The binder here covers a patch where strands, loops and helices meet on an HTH hxlR-type domain-containing protein from Rhodobium. Along the strands, leucine and alanine lie among polar side chains. Nearby loops present prolines, and an adjoining helix offers aspartate, serine and arginine.

Here is the target: MHCNCPVTTTLEILGGRWKPIILYCLQDGPVRFNALKRMIPGITQRMLTLSLRELETDGLILRHVREVVPPHVDYAMSPLGDSLRPVLHAMNEWGAYYRTQTTPQKARSDAA

And here is our starting binder, a nanobody: EVQLVESGGGLVQAGGSLRLSCVASGILVEDVAMAWYRQPPGNERDWVATIPGTITLYADSVKGRFTVSRDNAKNTLYLQMNSLEPEDTATYYCWDHSSFIWGQGTLVTVSS

Predicted structure:
């Protein structure tokens, strides 16, 4: 047996820090570029642009230029991207679970 | 110009059923990927289902209770909602991936 399983494809497609996070932000419908940047603390404009381009190239998102003045660009999950929603949900749920298993007790540390 | 018009919403008791319709003009429902979203009162919009062709994808919260179908002769997308719960209360929108056009929505209220 060798590990040439489809999991390697998933890791290649969702690889990098930002792609699953961007897809998760698009779960509620189309979003403008600047709104995505605001939704993802710490992402630079360059990193968002590159990640969106790669996601579009891989067929996971759609890009739409609005014919308005000034023009703006919306991004949305493609139908293929929608098929990833269960994976994104599972990643989020496990991440939340992991935090409860590894987070130190903070009874009084949450004060503003 | 693309237009989507939803109808069929209303007040229903928990456990009941409704069928929503989305009549399209300016596109053929058989040629495009379409989706249903919903927006609960005072909350963000949620994805419900996507029909990309021969396969339909559903959010976990509606799986087994909701069914999407098309009637190509009437250029209409349907959402059959069974076993309705109060948490299903929302304005329901259809969405066209190719044009990025929303319908105006139809309100579903599920009373306990």
């Amino acid at each position: 047996m060798h590990c040439n399983c489809p999991v390697t494809t998933t890791l290649e497609i969702l690889g990098g820090r930002w792609k699953p996070i961007i897809l998760y932000c698009l779960q509620d419908g189309p979003v403008r570029f600047n709104a995505l940047k605001r939704m993802i603390p710490g992402i630079t404009q360059r990193m968002l642009t590159l990640s969106l381009r790669e996601l579009e190239t891989d067929g996971l998102i759609l890009r739409h230029v609005r014919e308005v003045v000034p023009p703006h660009v919306d991004y949305a999950m493609s139908p293929l991207g929608d098929s990833l929603r269960p994976v994104l949900h599972a990643m989020n749920e496990w991440g939340a679970y992991y935090r409860t298993q590894t987070t130190p007790q903070k009874a009084r540390s949450d004060a503003a | 110009e693309v237009q989507l018009v939803e109808s069929g919403g209303g007040l229903v008791q928990a456990g009941g059923s409704l069928r929503l319709s989305c009549v399209a003009s300016g596109i053929l429902v058989e040629d495009v990927a379409m989706a249903w979203y919903r927006q609960p009162p005072g909350n963000e919009r949620d994805w419900v289902a996507t029909i990309p062709g021969t396969i339909t994808l559903y959010a976990d919260s509606v799986k087994g209770r909701f069914t999407v179908s098309r009637d190509n002769a009437k250029n209409t997308l349907y959402l059959q909602m069974n076993s309705l719960e109060p948490e299903d209360t929302a304005t329901y929108y259809c969405w066209d991936h190719s044009s990025f056009i929303w319908g105006q929505g139809t309100l579903v209220t599920v009373s306990s």

We number each chain sequentially, without an antibody numbering scheme. Every structure and every effect on binding comes from a computer model, with nothing measured in the lab.

## Design 1: S99N

We begin in the binder's CDR3, where Ser99 only grazes the target's His64. S99N swaps its hydroxyl for a larger amide.

The calculation favors the edit, and this becomes the running best. Asn99 still only grazes His64, so its contacts don't explain the gain.

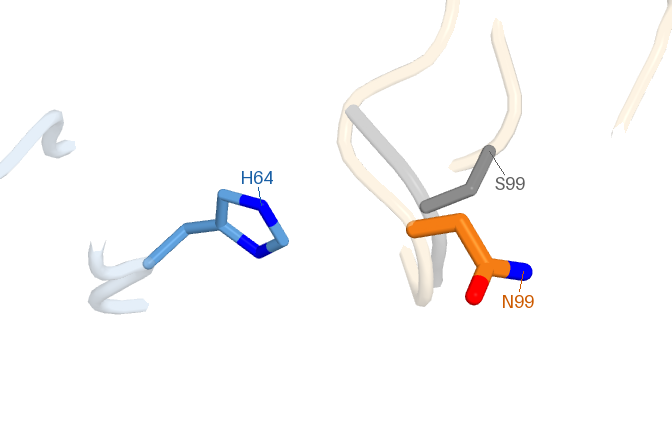
S99N near the target's His64, with the old side chain in gray, the new one in orange and target residues in blue. The close-ups each come from a single predicted structure, whose polar contacts are dashed; the discussion ignores those that don't recur across predictions.

## Design 2: F100Q

Next door, Phe100 rests against the target's Pro30, Leu62, His64, Asp74, Tyr75 and Ala76, while its backbone hydrogen-bonds to Arg66. F100Q replaces the ring with a flexible, polar side chain.

This scores far below the running best. The model cannot place the binder with confidence, so we have no new contacts to read. Glutamine probably cannot replace the broad, nonpolar face of the ring.

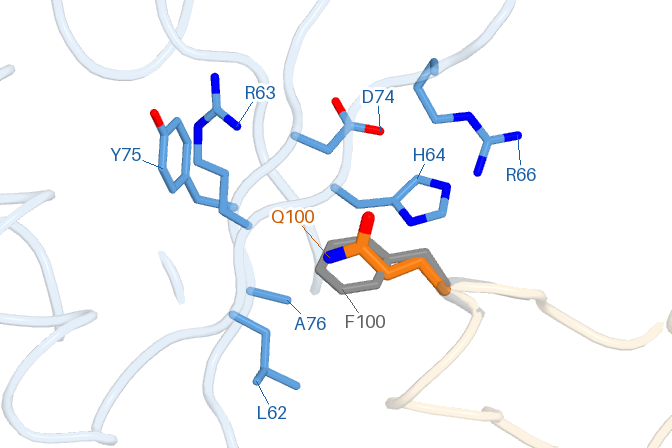
F100Q, laid onto the earlier pose, with target residues including Leu62, His64 and Ala76.

## Design 3: F100Y

F100Y keeps the ring that lies against the target's Leu62, His64 and Ala76, and adds a hydroxyl at its tip.

The calculation strongly disfavors it, and no reliable pose emerges. Aromatic character alone seems insufficient: the hydroxyl may lack room, or be buried without a partner.

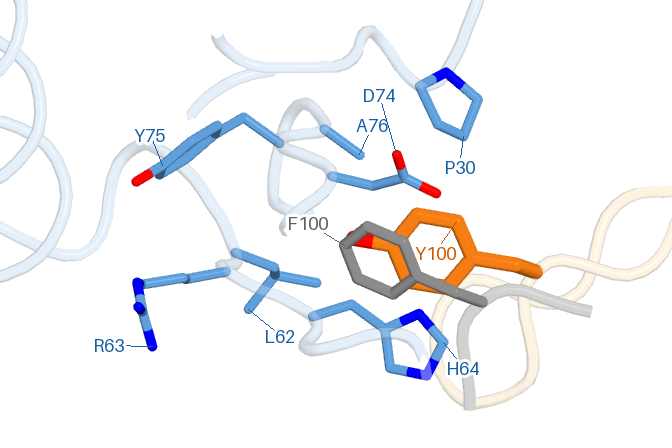
F100Y with target residues including Pro30, Leu62, His64 and Tyr75.

## Design 4: F100I

With F100I, a branched hydrocarbon replaces Phe100 on that same patch of strands and loop.

We expect a large reduction in affinity. The pose is again uncertain, but a plausible reading is that the site needs a flat shape as well as hydrophobicity.

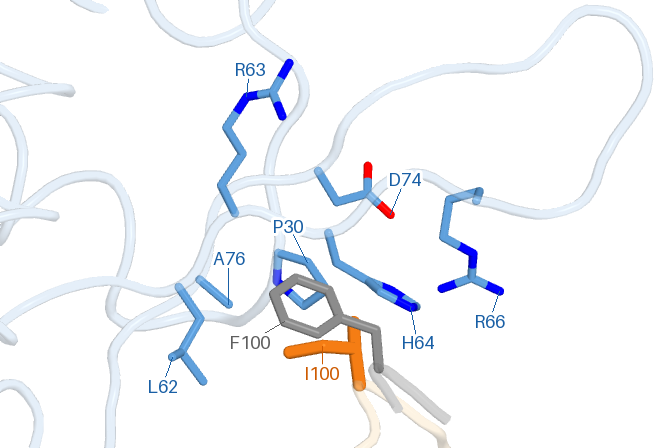
F100I with target residues including Pro30, Leu62, His64 and Ala76.

## Design 5: H97Y

Elsewhere in CDR3, His97 sits against the target's Leu62, Ser78 and Pro79 and, in the running best, hydrogen-bonds to Asp82. H97Y gives it a longer aromatic side chain.

This design scores above the running best and takes its place. Tyr97 keeps the same partners, hydrogen bond included. Its larger ring may cover the leucine and proline better while its hydroxyl suits the carboxylate.

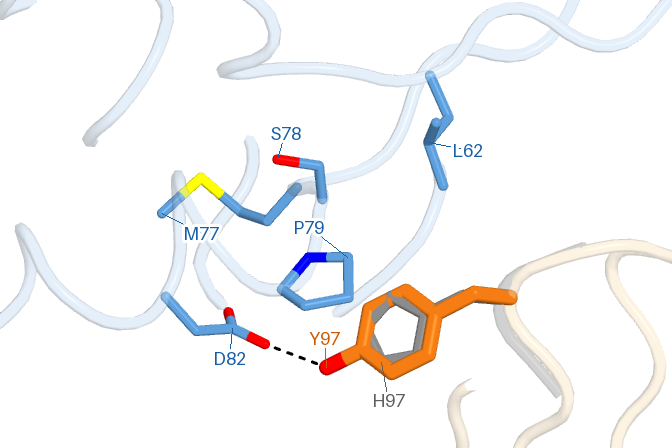
H97Y with the target's Leu62, Met77, Ser78, Pro79 and Asp82.

## Design 6: T54D

In CDR2, Thr54 has no lasting contact with the target. T54D puts a negative charge there.

The calculation is indifferent, and we keep threonine. Asp54 finds no steady partner either, which probably explains why the charge matters so little.

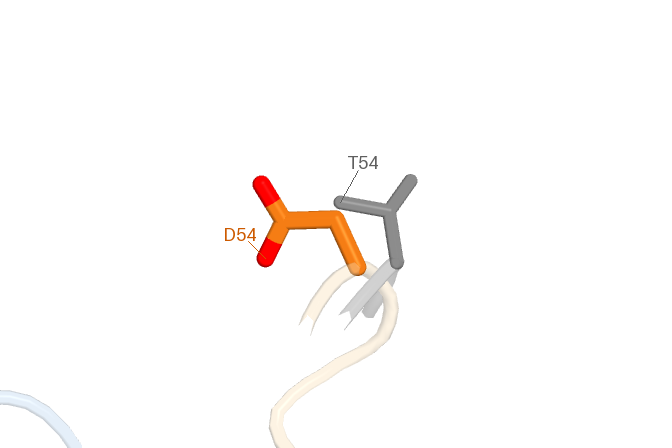
T54D, with no target residue close enough to be drawn.

## Design 7: S98E

Back in CDR3, Ser98 just brushes the target's His64. S98E offers a longer, acidic side chain.

Predicted affinity is essentially unchanged, so serine stays. Glu98 also just brushes the histidine, and its extra reach apparently adds nothing useful.

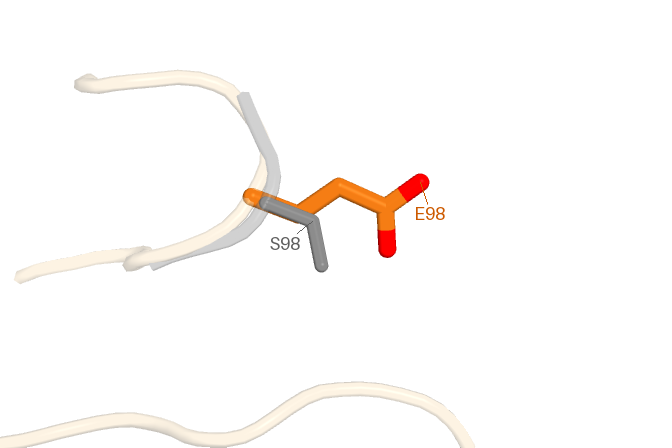
S98E, with no target residue near enough to appear.

## Design 8: P52D

The binder's Pro52, in CDR2, leans on the target's Pro79. P52D trades a rigid ring for a small, charged side chain.

The edit is expected to enhance affinity, giving us a new running best that also carries S99N and H97Y. Asp52 still leans on Pro79. Elsewhere, Tyr97 gains contact with the target's Met77, and the binder's Thr50 loses its hydrogen bond to Asp82. Removing the proline may let the binder settle differently, though these mixed changes give no clear explanation.

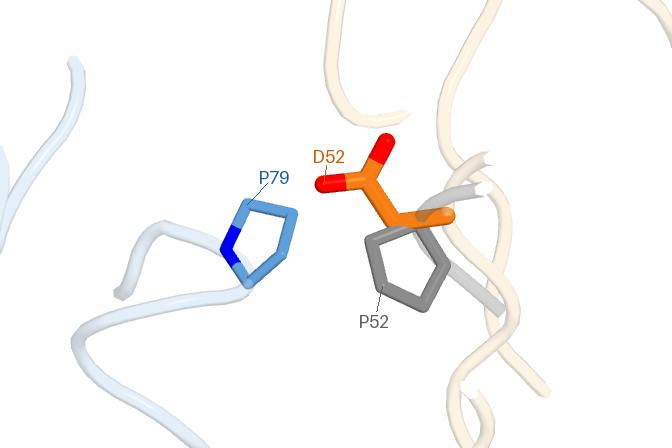
P52D beside the target's Pro79.

## Design 9: Y97S

Tyr97 now lies against the target's Leu62, Met77, Ser78 and Pro79 and hydrogen-bonds to Asp82. Y97S keeps a hydroxyl but removes the ring.

The design scores far below the running best, and its placement is uncertain. Serine is probably too short to cover this surface or reach the aspartate.

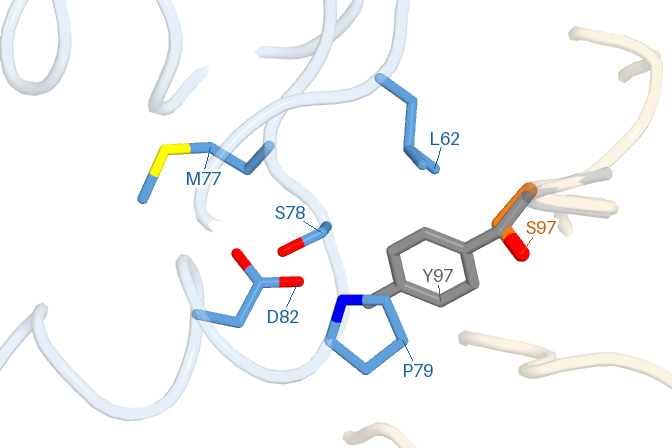
Y97S, laid onto the earlier pose, with the target's Leu62, Met77, Ser78, Pro79 and Asp82.

## Design 10: N99S

N99S restores the original serine in place of Asn99, which lightly touches the target's His64.

The two designs score about level, and the running best retains asparagine. Ser99 makes the same glancing contact. The earlier benefit of asparagine may therefore depend on the surrounding sequence, or may not be robust.

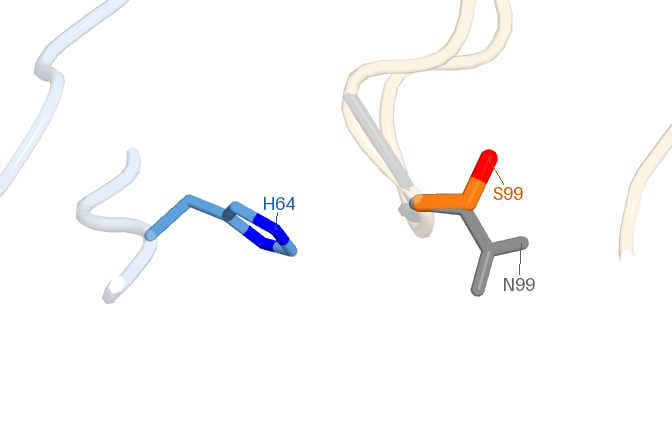
N99S near the target's His64.

## Design 11: F100L

We return to Phe100, still spread from the target's Pro30 across its strands. F100L substitutes leucine, nonpolar but smaller.

The calculation disfavors this by a wide margin. Leu100 holds on to Leu62, His64 and Ala76, but loses Pro30, Asp74, Tyr75 and the backbone hydrogen bond to Arg66. Meanwhile, the binder's Leu57 leaves the target's Asp82, and its Glu44 presses against the like-charged Asp28. As with isoleucine, a branched chain seems unable to fill the ring's place.

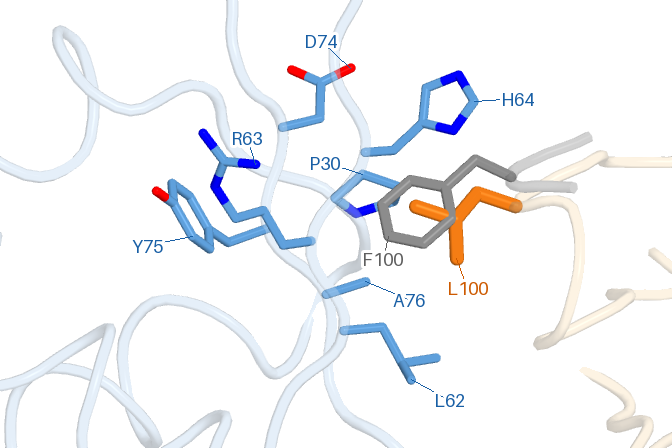
F100L with target residues including Pro30, Leu62, His64 and Ala76.

## Design 12: F100Q

F100Q comes up again, now alongside Tyr97 and Asp52. The phenylalanine it replaces has the same target partners as before.

Once more it scores far below the running best, with no dependable pose. The edits gained in between apparently cannot compensate for the missing ring.

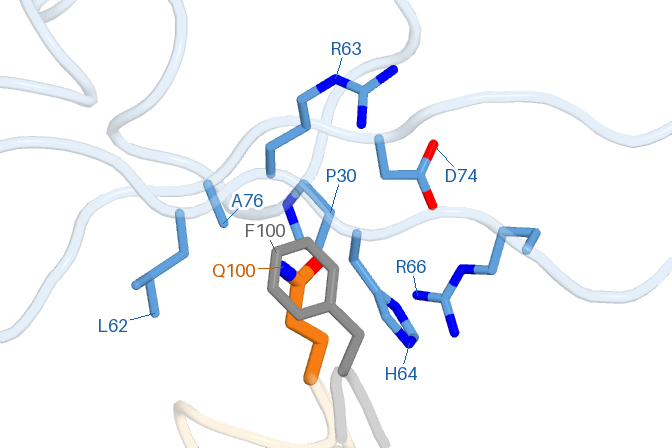
F100Q with target residues including Pro30, Leu62, His64 and Arg66.

## Design 13: F100H

F100H puts a smaller, more polar ring where Phe100 meets the target's Pro30 and strands.

Affinity is predicted to fall sharply. His100 keeps Leu62, His64 and the backbone bond to Arg66, but gives up Pro30, Asp74, Tyr75 and Ala76. The binder's Ala33 picks up contact with Pro79. So the backbone bond is not enough, and the site seems to need phenylalanine's size, flatness and nonpolar character together.

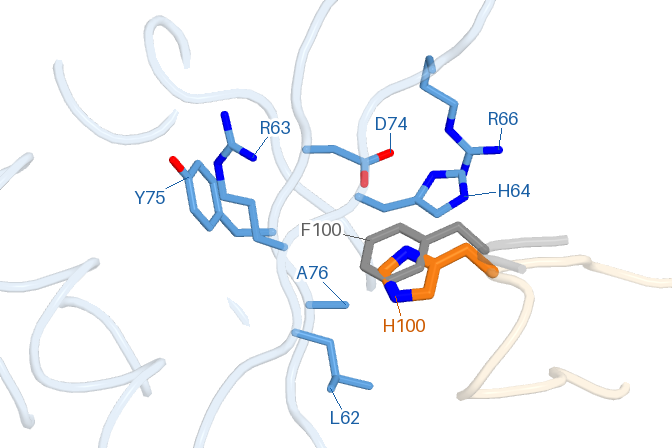
F100H with target residues including Leu62, His64, Arg66 and Ala76.

## Design 14: L57Y

In CDR2, Leu57 rests on Asp82 and Ser83 of the target's helix. L57Y introduces a bulkier, aromatic side chain.

The calculation disfavors it, and leucine stays. Tyr57 touches Ser83 but loses Asp82, while the binder's Ala33 meets Pro79 and its Glu44 contacts Asp28. The ring may fit the helix less snugly, shifting the binder and pushing negative charges together.

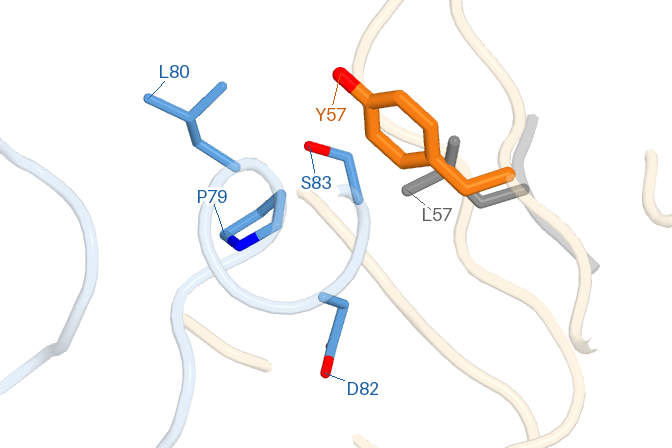
L57Y with the target's Pro79, Leu80, Asp82 and Ser83.

## Design 15: Y97W

Y97W enlarges the ring that lies against the target's Leu62 and Met77 through Pro79, and removes the hydroxyl available to Asp82.

A large loss of affinity is expected, and the model settles on no trustworthy pose. Tryptophan may be too wide, or hold its hydrogen-bond donor out of the aspartate's reach.

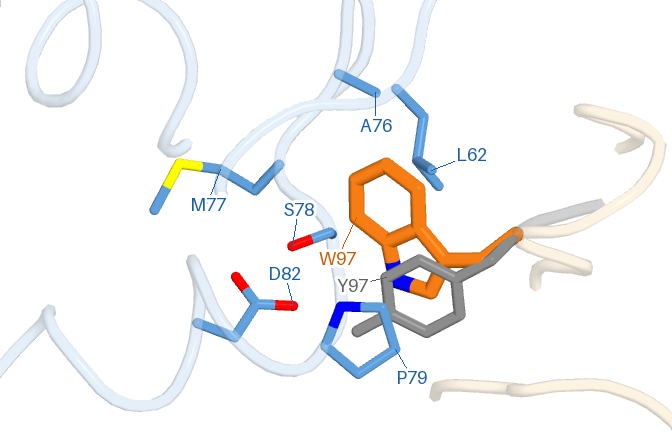
Y97W, laid onto the earlier pose, with target residues including Leu62, Met77, Pro79 and Asp82.

## Design 16: S98N

S98N places an amide where Ser98 skims the target's His64.

This scores on a par with the running best, which stays as it is. Asn98 has no steady target contact. Together with the glutamate result, that suggests this side chain contributes little.

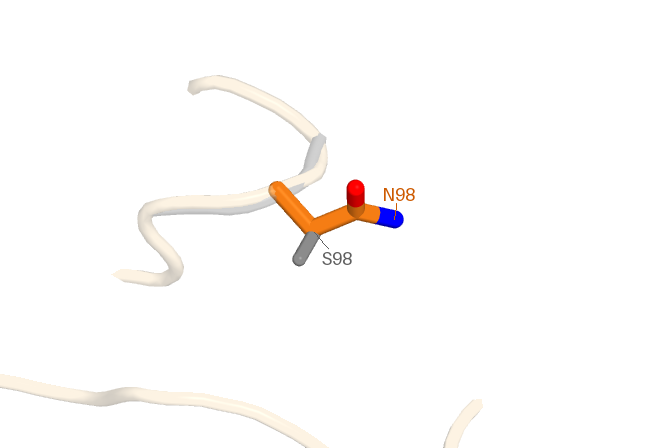
S98N, with no target residue close enough to show.

## What this target wants

Our best design overall carries P52D, H97Y and S99N. It scores far above the starting nanobody, and its interface is predicted with confidence.

Here is its sequence: EVQLVESGGGLVQAGGSLRLSCVASGILVEDVAMAWYRQPPGNERDWVATIDGTITLYADSVKGRFTVSRDNAKNTLYLQMNSLEPEDTATYYCWDYSNFIWGQGTLVTVSS

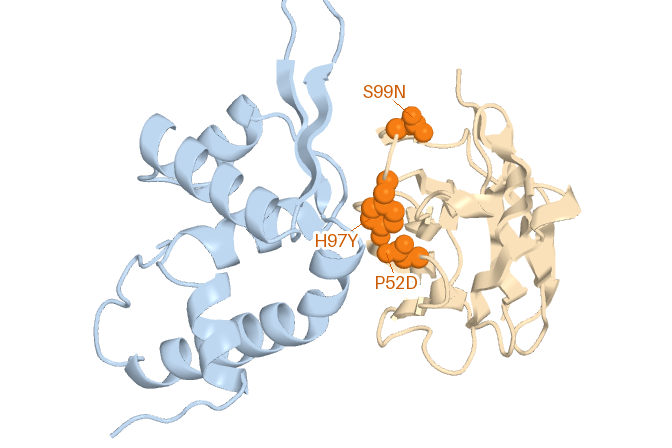
The final complex, with the target pale blue, the binder pale orange and the side chains that differ from the start as orange spheres.

The predictions favor an interface built on binder positions 100 and 97. At 100, they favor phenylalanine, spread over the target's Pro30 and the strand surface around Leu62, His64 and Ala76. At 97, they favor tyrosine, covering Leu62 and Met77 through Pro79 while hydrogen-bonding to Asp82.

Around that core, the calculation prefers aspartate to proline at 52 and leucine to tyrosine at 57. Positions 54, 98 and 99 tolerate the polar side chains tried, and the advantage of Asn99 is uncertain. The binder's Trp47, Trp95 and Trp102 also contact the target, but are untested.

The predictions argue most strongly against smaller, branched or more polar replacements for Phe100, even tyrosine, and against shrinking Tyr97 to serine or enlarging it to tryptophan. At both positions, this target appears to want a ring of just the right size and polarity.